# Fitting a minibinder to a lipocalin-like protein

A tyrosine sits among valines and isoleucines on the strands of a lipocalin-like protein from Arcticibacter, in a site bordered by an acidic loop. That site was the target of a 70-residue helical minibinder. Every structure and binding effect described here came from computation, and none should be taken as an experimental result.

Target sequence, which may be a single domain of the protein: MKNISYLTLAVFLVSLSSCSEKIVGTWDIAKYQRIVPGGKNEVTVTNIGTMKFKSNKTGEKEVKYSILNNKVESLTSFKWNLFDNYVTIHGADDEFNKTWIQVENSRKLQILKSTDGSDGVQVLELRK

Starting binder: QEEKEEFKKMLEEEEKEIKELFKKNPGYSEEEFESIMQFIKFVSASNSSTSFRLIIRIKTIVKKELAKQQ

Predicted starting complex, target first:
Amino acid sequence: MKNISYLTLAVFLVSLSSCSEKIVGTWDIAKYQRIVPGGKNEVTVTNIGTMKFKSNKTGEKEVKYSILNNKVESLTSFKWNLFDNYVTIHGADDEFNKTWIQVENSRKLQILKSTDGSDGVQVLELRK
Amino acid sequence: QEEKEEFKKMLEEEEKEIKELFKKNPGYSEEEFESIMQFIKFVSASNSSTSFRLIIRIKTIVKKELAKQQ
């Protein structure tokens, strides 16, 4: 009985941890797109760095790109929140500093769409 | 703020200068040029001091590397 009780508690605690936010971890920024109806001024970049979402609701974005065999790098700290399927990023000094809708939310793929609409629709694809 | 509009103008001018550098040095592929211009558009979208710093870094790289071809 005593050992069964501890096992039940352990399974319960593990289950709570397993149900936590899948976005936590380090993700490759596989694609960023800005999609504008009519096709004008669209942007598509791929494999431009990483985003790390920490369980303490902070994060780091490292932009890394090679131009003519030279590195371009930028490291930005941010804070984030997740409510339902909305990811809010703030404290960053860039276009990621907004609320995003999780169109895809799995352990190996996150697809985020912008909600502000000011510059077309932005789509962010994060992969592990 | 009014400084963000000034950064936007400065970023647009730097982007134009980078385009001119590539026009003068046609040894790079169209695909490579477009990839770089897409990354510049990505970086400049924030209209921030970070955007400006990265664009200046990119321009420095482009100037240096294209000068090697001449």

At the outset, the binder's helix 2 laid F39 and F42 against the target's strands, with F39 on that tyrosine, Y65. The following binder loop approached target D93 to E95, while helix 3 ran past target I67 to S74. Each design added binder substitutions to the current lead, initially the starting binder, and was compared with it.

1. The first design combined S35->D and A45->E, both in helix 2, and predicted binding was enhanced. A45 had only rested against target E95, whereas the longer glutamate packed on target Y32 and R34, hydrogen bonding to the tyrosine and forming a salt bridge with the arginine. That pairing probably outweighed the loss of S35's hydrogen bond to target Y65 and of binder E32's contact with target L68. This design became the current lead.

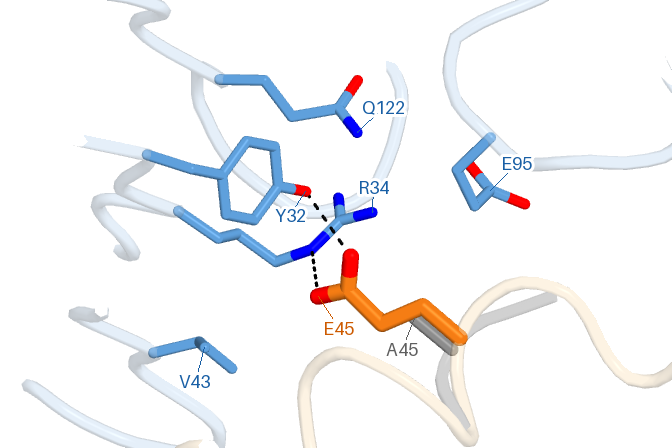
A45->E near target Y32, R34 and E95, with the old side chain in gray, the new one in orange and target residues in blue. Each close-up shows one of several predicted models, with close polar atoms joined by dashes; the text follows the consensus of the predictions, so the two can differ.

2. In the calculations, F39->N in helix 2 with S48->D in the loop was predicted to weaken binding severely. No reliable complex emerged, so the new contacts were unknown. F39 had covered target I48, V63, Y65, I67 and V72, a greasy patch that a small polar amide would suit poorly. The aspartate may also have been unwelcome near target D93.

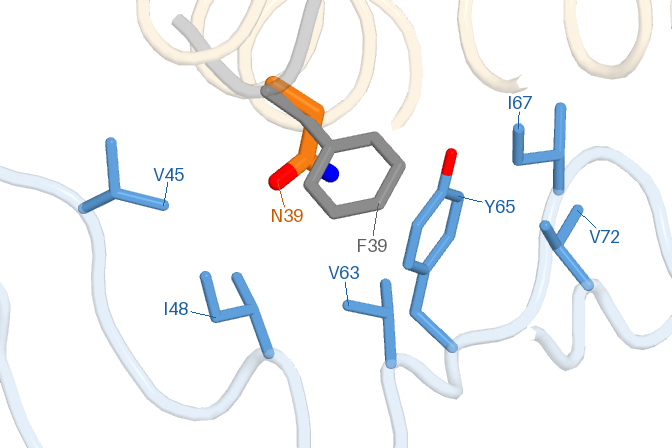
F39->N with target I48, V63, Y65, I67 and V72.

3. Predicted affinity for the variant with K16->R in helix 1 and R57->E in helix 3 stayed about the same. Position 16 had no stable target contact with either side chain. R57 had hydrogen bonded to the backbone of target K71, while the glutamate only grazed K71 and V72, suggesting that this bond was dispensable. The current lead was kept.

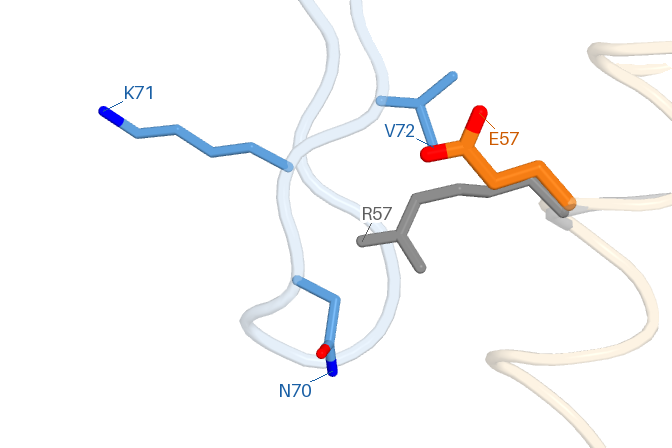
R57->E beside target N70, K71 and V72.

4. The calculations indicated that I61->K and V62->S, neighbors in helix 3, strongly disfavored complex formation. I61 had packed against target I67 and N70, but lysine kept only N70, and position 62 stayed at the fringe of target L68. Binder L54 and E65 also lost their target contacts. Trading hydrophobic side chains for polar ones seemed to loosen the whole helix.

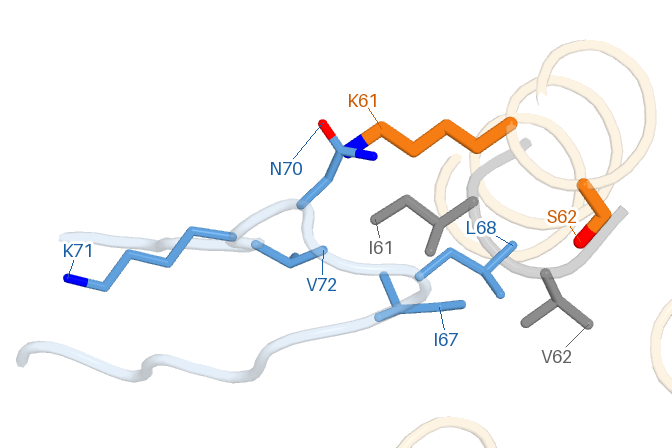
I61->K and V62->S near target I67, L68 and N70.

5. Q38->L in helix 2, together with R53->Y and L66->M in helix 3, greatly weakened modelled binding. Q38 had hydrogen bonded to the backbone of target T44, which a leucine side chain cannot do, and binder F39 slipped off target V72. Position 53 remained marginal near target E73 and position 66 made no lasting contact, leaving the glutamine's removal as the likeliest cause.

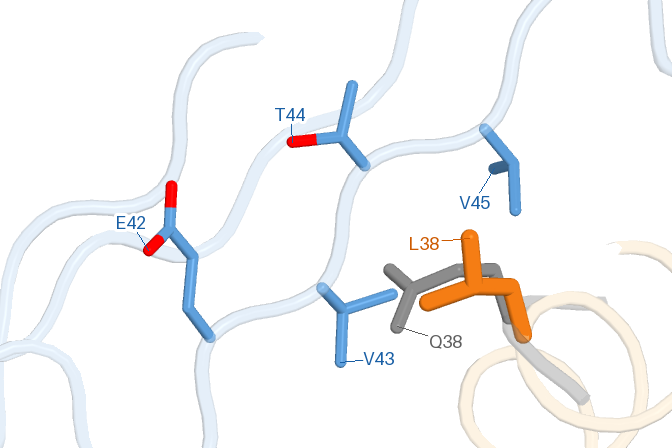
Q38->L alongside target V43, T44 and V45.

6. The expectation for Q38->N with E45->R, both in helix 2, was much weaker binding. Asparagine kept the amide but was apparently too short to bond to target T44. R45 found salt bridges with target E42, E95 and D119, yet it gave up the hydrogen bond to target Y32 and put a positive charge beside target R34. The new salt bridges evidently did not compensate.

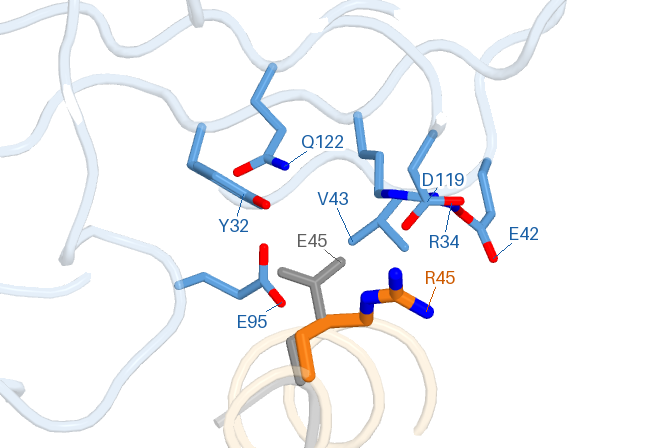
E45->R among target Y32, R34, E42, E95 and D119.

7. Next came R57->K and I61->L in helix 3, which diminished predicted binding. Lysine lost the arginine's bond to the target K71 backbone, and leucine still met target N70 but no longer I67. Target V72 also exchanged binder F39 for L54. Because design 3 had tolerated losing R57, the altered branching at position 61 looked the more probable culprit.

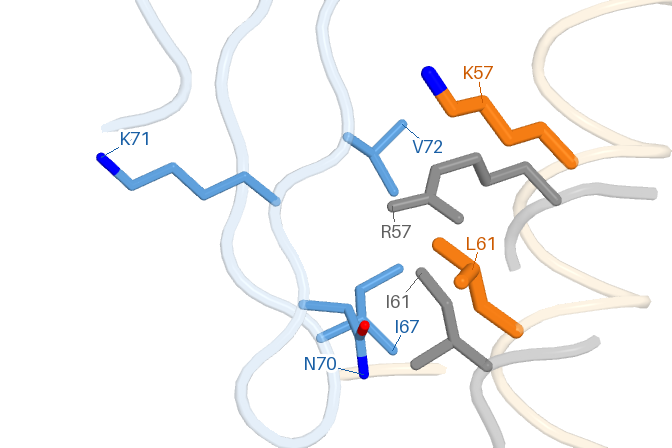
I61->L and R57->K facing target I67, N70, K71 and V72.

8. I36->F in helix 2, with I61->E and E65->R in helix 3, was predicted to weaken binding sharply. F36 stayed on target I67 and gained a backbone hydrogen bond to target Y65. E61, however, lost the isoleucine's packing, and R65 bonded to the target L68 backbone instead of N70. Contacts shifted widely, with binder F39 leaving target I67 and F22 arriving there, so the bulkier ring and the new charges may have unseated the binder together.

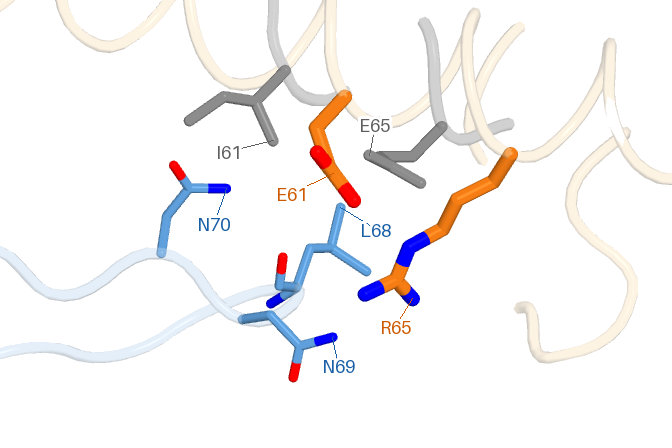
I61->E and E65->R near target L68, N69 and N70, with the old binder laid onto the new pose.

9. Predicted affinity went up with I36->T in helix 2 and S48->N in the loop. Threonine, branched like isoleucine, preserved the packing on target I67. S48 had hardly reached target D93, but the longer asparagine hydrogen bonded to its backbone. A neutral donor suits an acidic loop, and this bond plausibly explained the gain. Both substitutions entered the current lead.

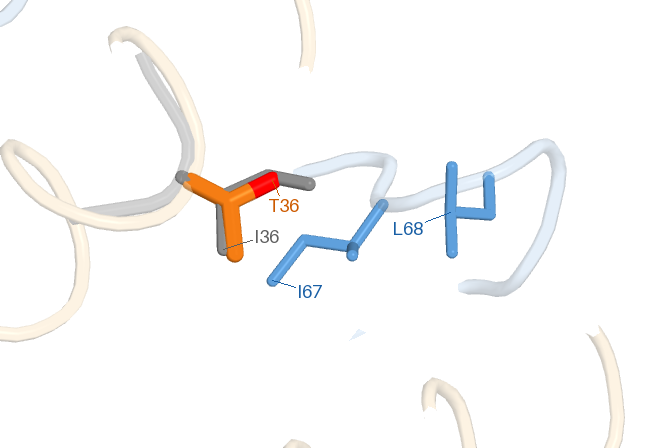
I36->T next to target I67 and L68.

10. According to the calculations, Q38->Y and F42->W in helix 2, with E65->G in helix 3, heavily disfavored the complex. The binder could not be placed with confidence. F42 had nestled among target Y32, V45, I48, V63 and F96, where tryptophan may have been too large. The side chains that bonded to target T44 and N70 were also gone, and glycine tends to destabilize helices.

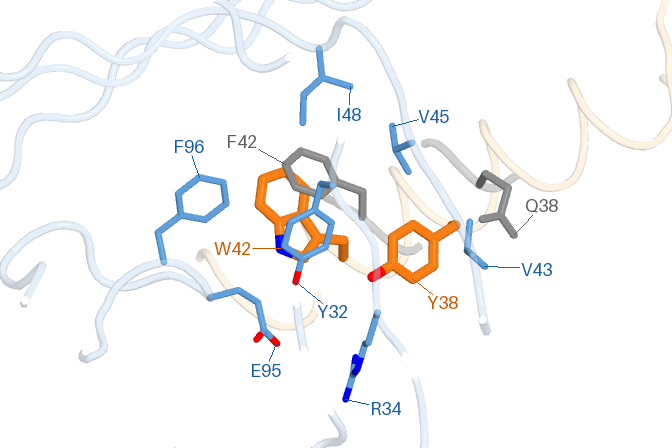
F42->W and Q38->Y with target Y32, V45, I48 and F96.

11. Y28->L in the loop before helix 2, F42->I within that helix and L54->I in helix 3 greatly weakened predicted binding. The model gave no trustworthy arrangement for the pair. Y28 had lain against target L68 and L54 against target S74, but F42 had the most to lose. Isoleucine, though hydrophobic, probably could not fill the space of its flat ring.

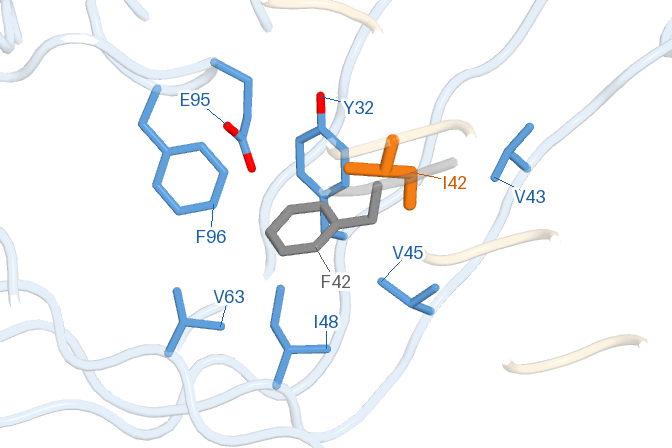
F42->I amid target Y32, V45, I48, V63 and F96.

12. For K19->E in helix 1, plus I55->V and Q69->M in helix 3, the forecast was stronger binding. None of these positions touched the target consistently before or after, so the contacts did not explain the result. An effect on the binder's own fold was one possibility. All three were carried into the current lead.

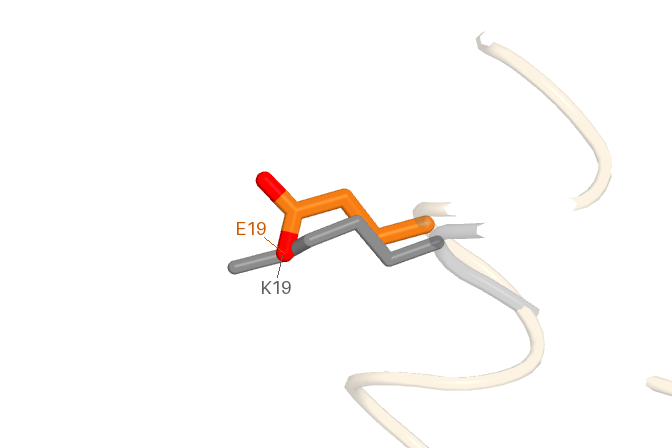
K19->E, with no target residue close enough to be drawn.

13. Another design paired Q38->R with F42->L in helix 2, and predicted binding was greatly diminished. Arginine did not reproduce the bond to target T44. Leucine retained target Y32, V45 and I48 and touched E95, but fell short of V63 and F96, while binder F39 lost target I48 and V72. The hydrophobic center appeared underfilled, despite a new hydrogen bond from binder T50 to target D93.

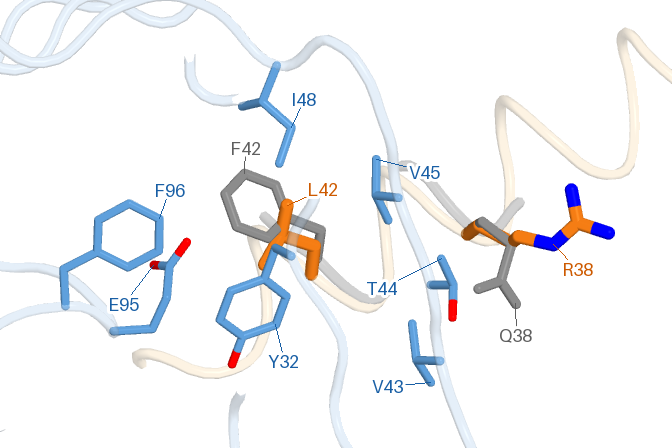
F42->L and Q38->R near target Y32, T44, V45, I48 and F96.

14. F39->A in helix 2 and S46->G in the following loop were predicted to weaken binding substantially. Of the phenylalanine's partners, alanine reached only target Y65, which binder F42 and V43 now also touched. Glycine lost S46's packing on target D94 and its hydrogen bond to the target E95 backbone. Both deletions of side-chain bulk likely contributed.

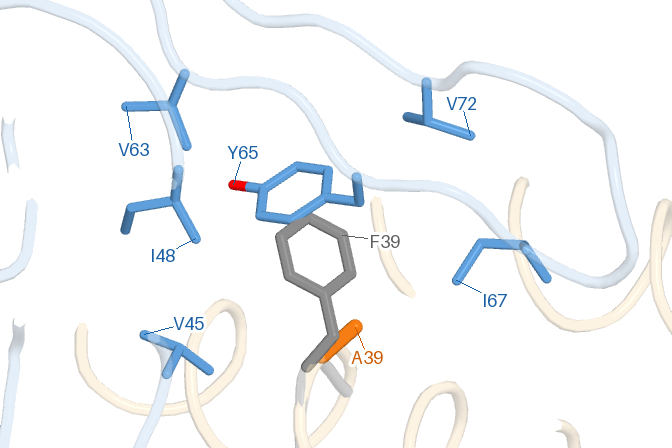
F39->A over target I48, V63, Y65, I67 and V72.

15. Computed affinity went down for Q38->T in helix 2 with E65->T in helix 3. T38 merely skimmed the target strand around T44, and T65 kept target L68 but lost the packing and hydrogen bond to N70. Binder N48 also lost a bond to target D93. Threonine can hydrogen bond, but it seemed to lack the reach at both positions.

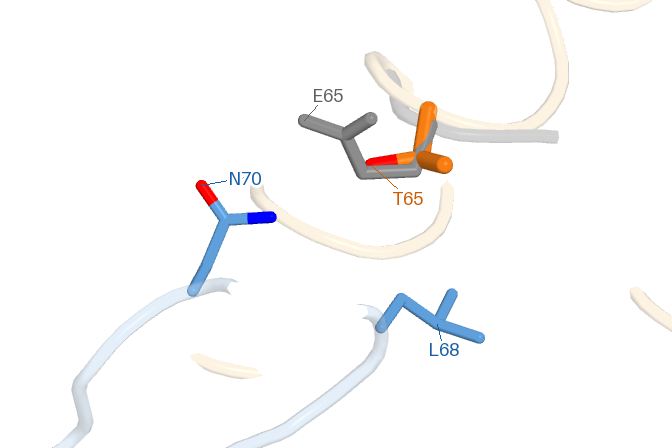
E65->T beside target L68 and N70.

16. The calculations indicated that R57->L and L66->F in helix 3 were roughly neutral toward complex formation. In the current lead, R57 bonded to the backbone of target E73, whereas leucine only brushed target V72. F66 gained packing on target L68. The effects may have canceled, or both may have been minor, as design 3 suggested for position 57. Neither substitution was adopted.

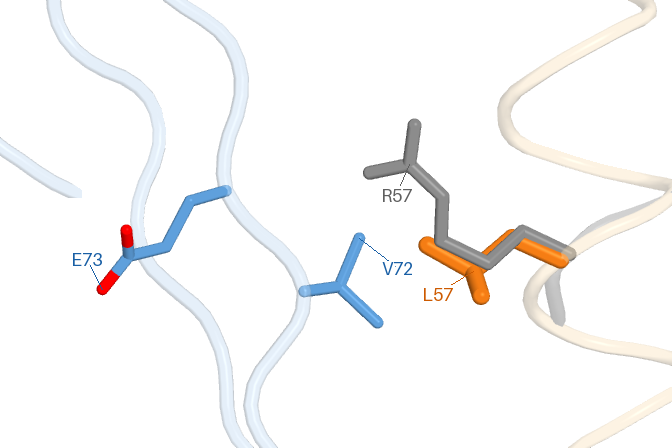
R57->L near target V72 and E73.

17. F39->Q in helix 2 with N48->Q in the loop markedly weakened modelled binding. Q39 still touched target Y65 and I67 but left I48, V63 and V72, again suggesting that this patch needed a large nonpolar ring. N48 had bonded to both the backbone and side chain of target D93, yet the longer glutamine made no stable contact. Binder S46 lost its bond to target E95 as well.

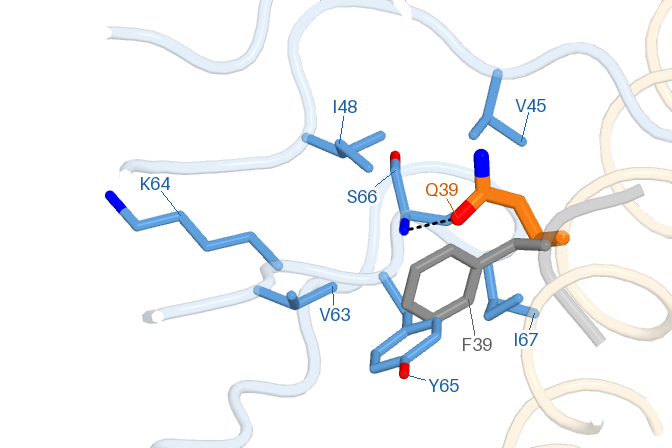
F39->Q with target I48, V63, Y65, I67 and V72.

18. With E45->Q in helix 2 and N48->Q in the loop, binding was expected to weaken. Q45 hydrogen bonded to target Y32 and R34 but, being neutral, could not form the salt bridge. Q48 again missed target D93, and binder S46 let go of target D94 and E95. The drop was smaller than in design 17, which shared N48->Q, implying that the ring at 39 mattered more than the charge at 45.

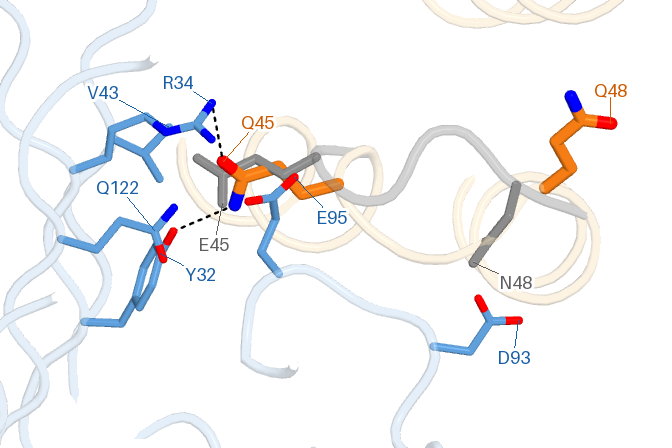
E45->Q and N48->Q near target Y32, R34, D93 and E95.

The best binder overall was design 12, carrying K19->E, S35->D, I36->T, A45->E, S48->N, I55->V and Q69->M. It was predicted to bind far better than the starting binder, with a confidently modelled interface.

Final binder: QEEKEEFKKMLEEEEKEIEELFKKNPGYSEEEFEDTMQFIKFVSESNNSTSFRLVIRIKTIVKKELAKMQ

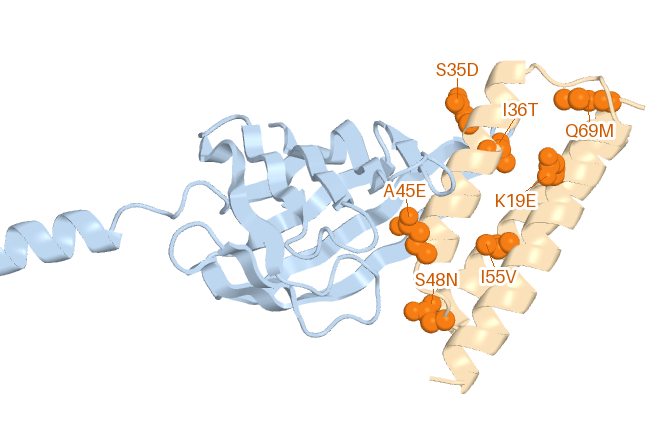
The whole final complex, with the target in pale blue, the binder in pale orange and side chains that differ from the start as orange spheres.

Because substitutions always came in groups, the lessons for single positions are inferences. The predictions favored a hydrophobic center built on binder F39, covering the patch around target Y65, and F42, fitted between target Y32 and F96. Binder I61 extended that packing to target I67, with its particular branched shape apparently preferred.

Around this center, the predictions favored polar side chains of the right length and charge: Q38 for the target T44 backbone, E45 for target Y32 and R34, S46 and N48 for the acidic loop, and E65 for target N70. Binder position 57 appeared tolerant. The changes to avoid were smaller or polar residues at 39, resizing the ring at 42, a charge at 61, a positive charge facing target R34, and polar replacements too short or too long to meet their partners.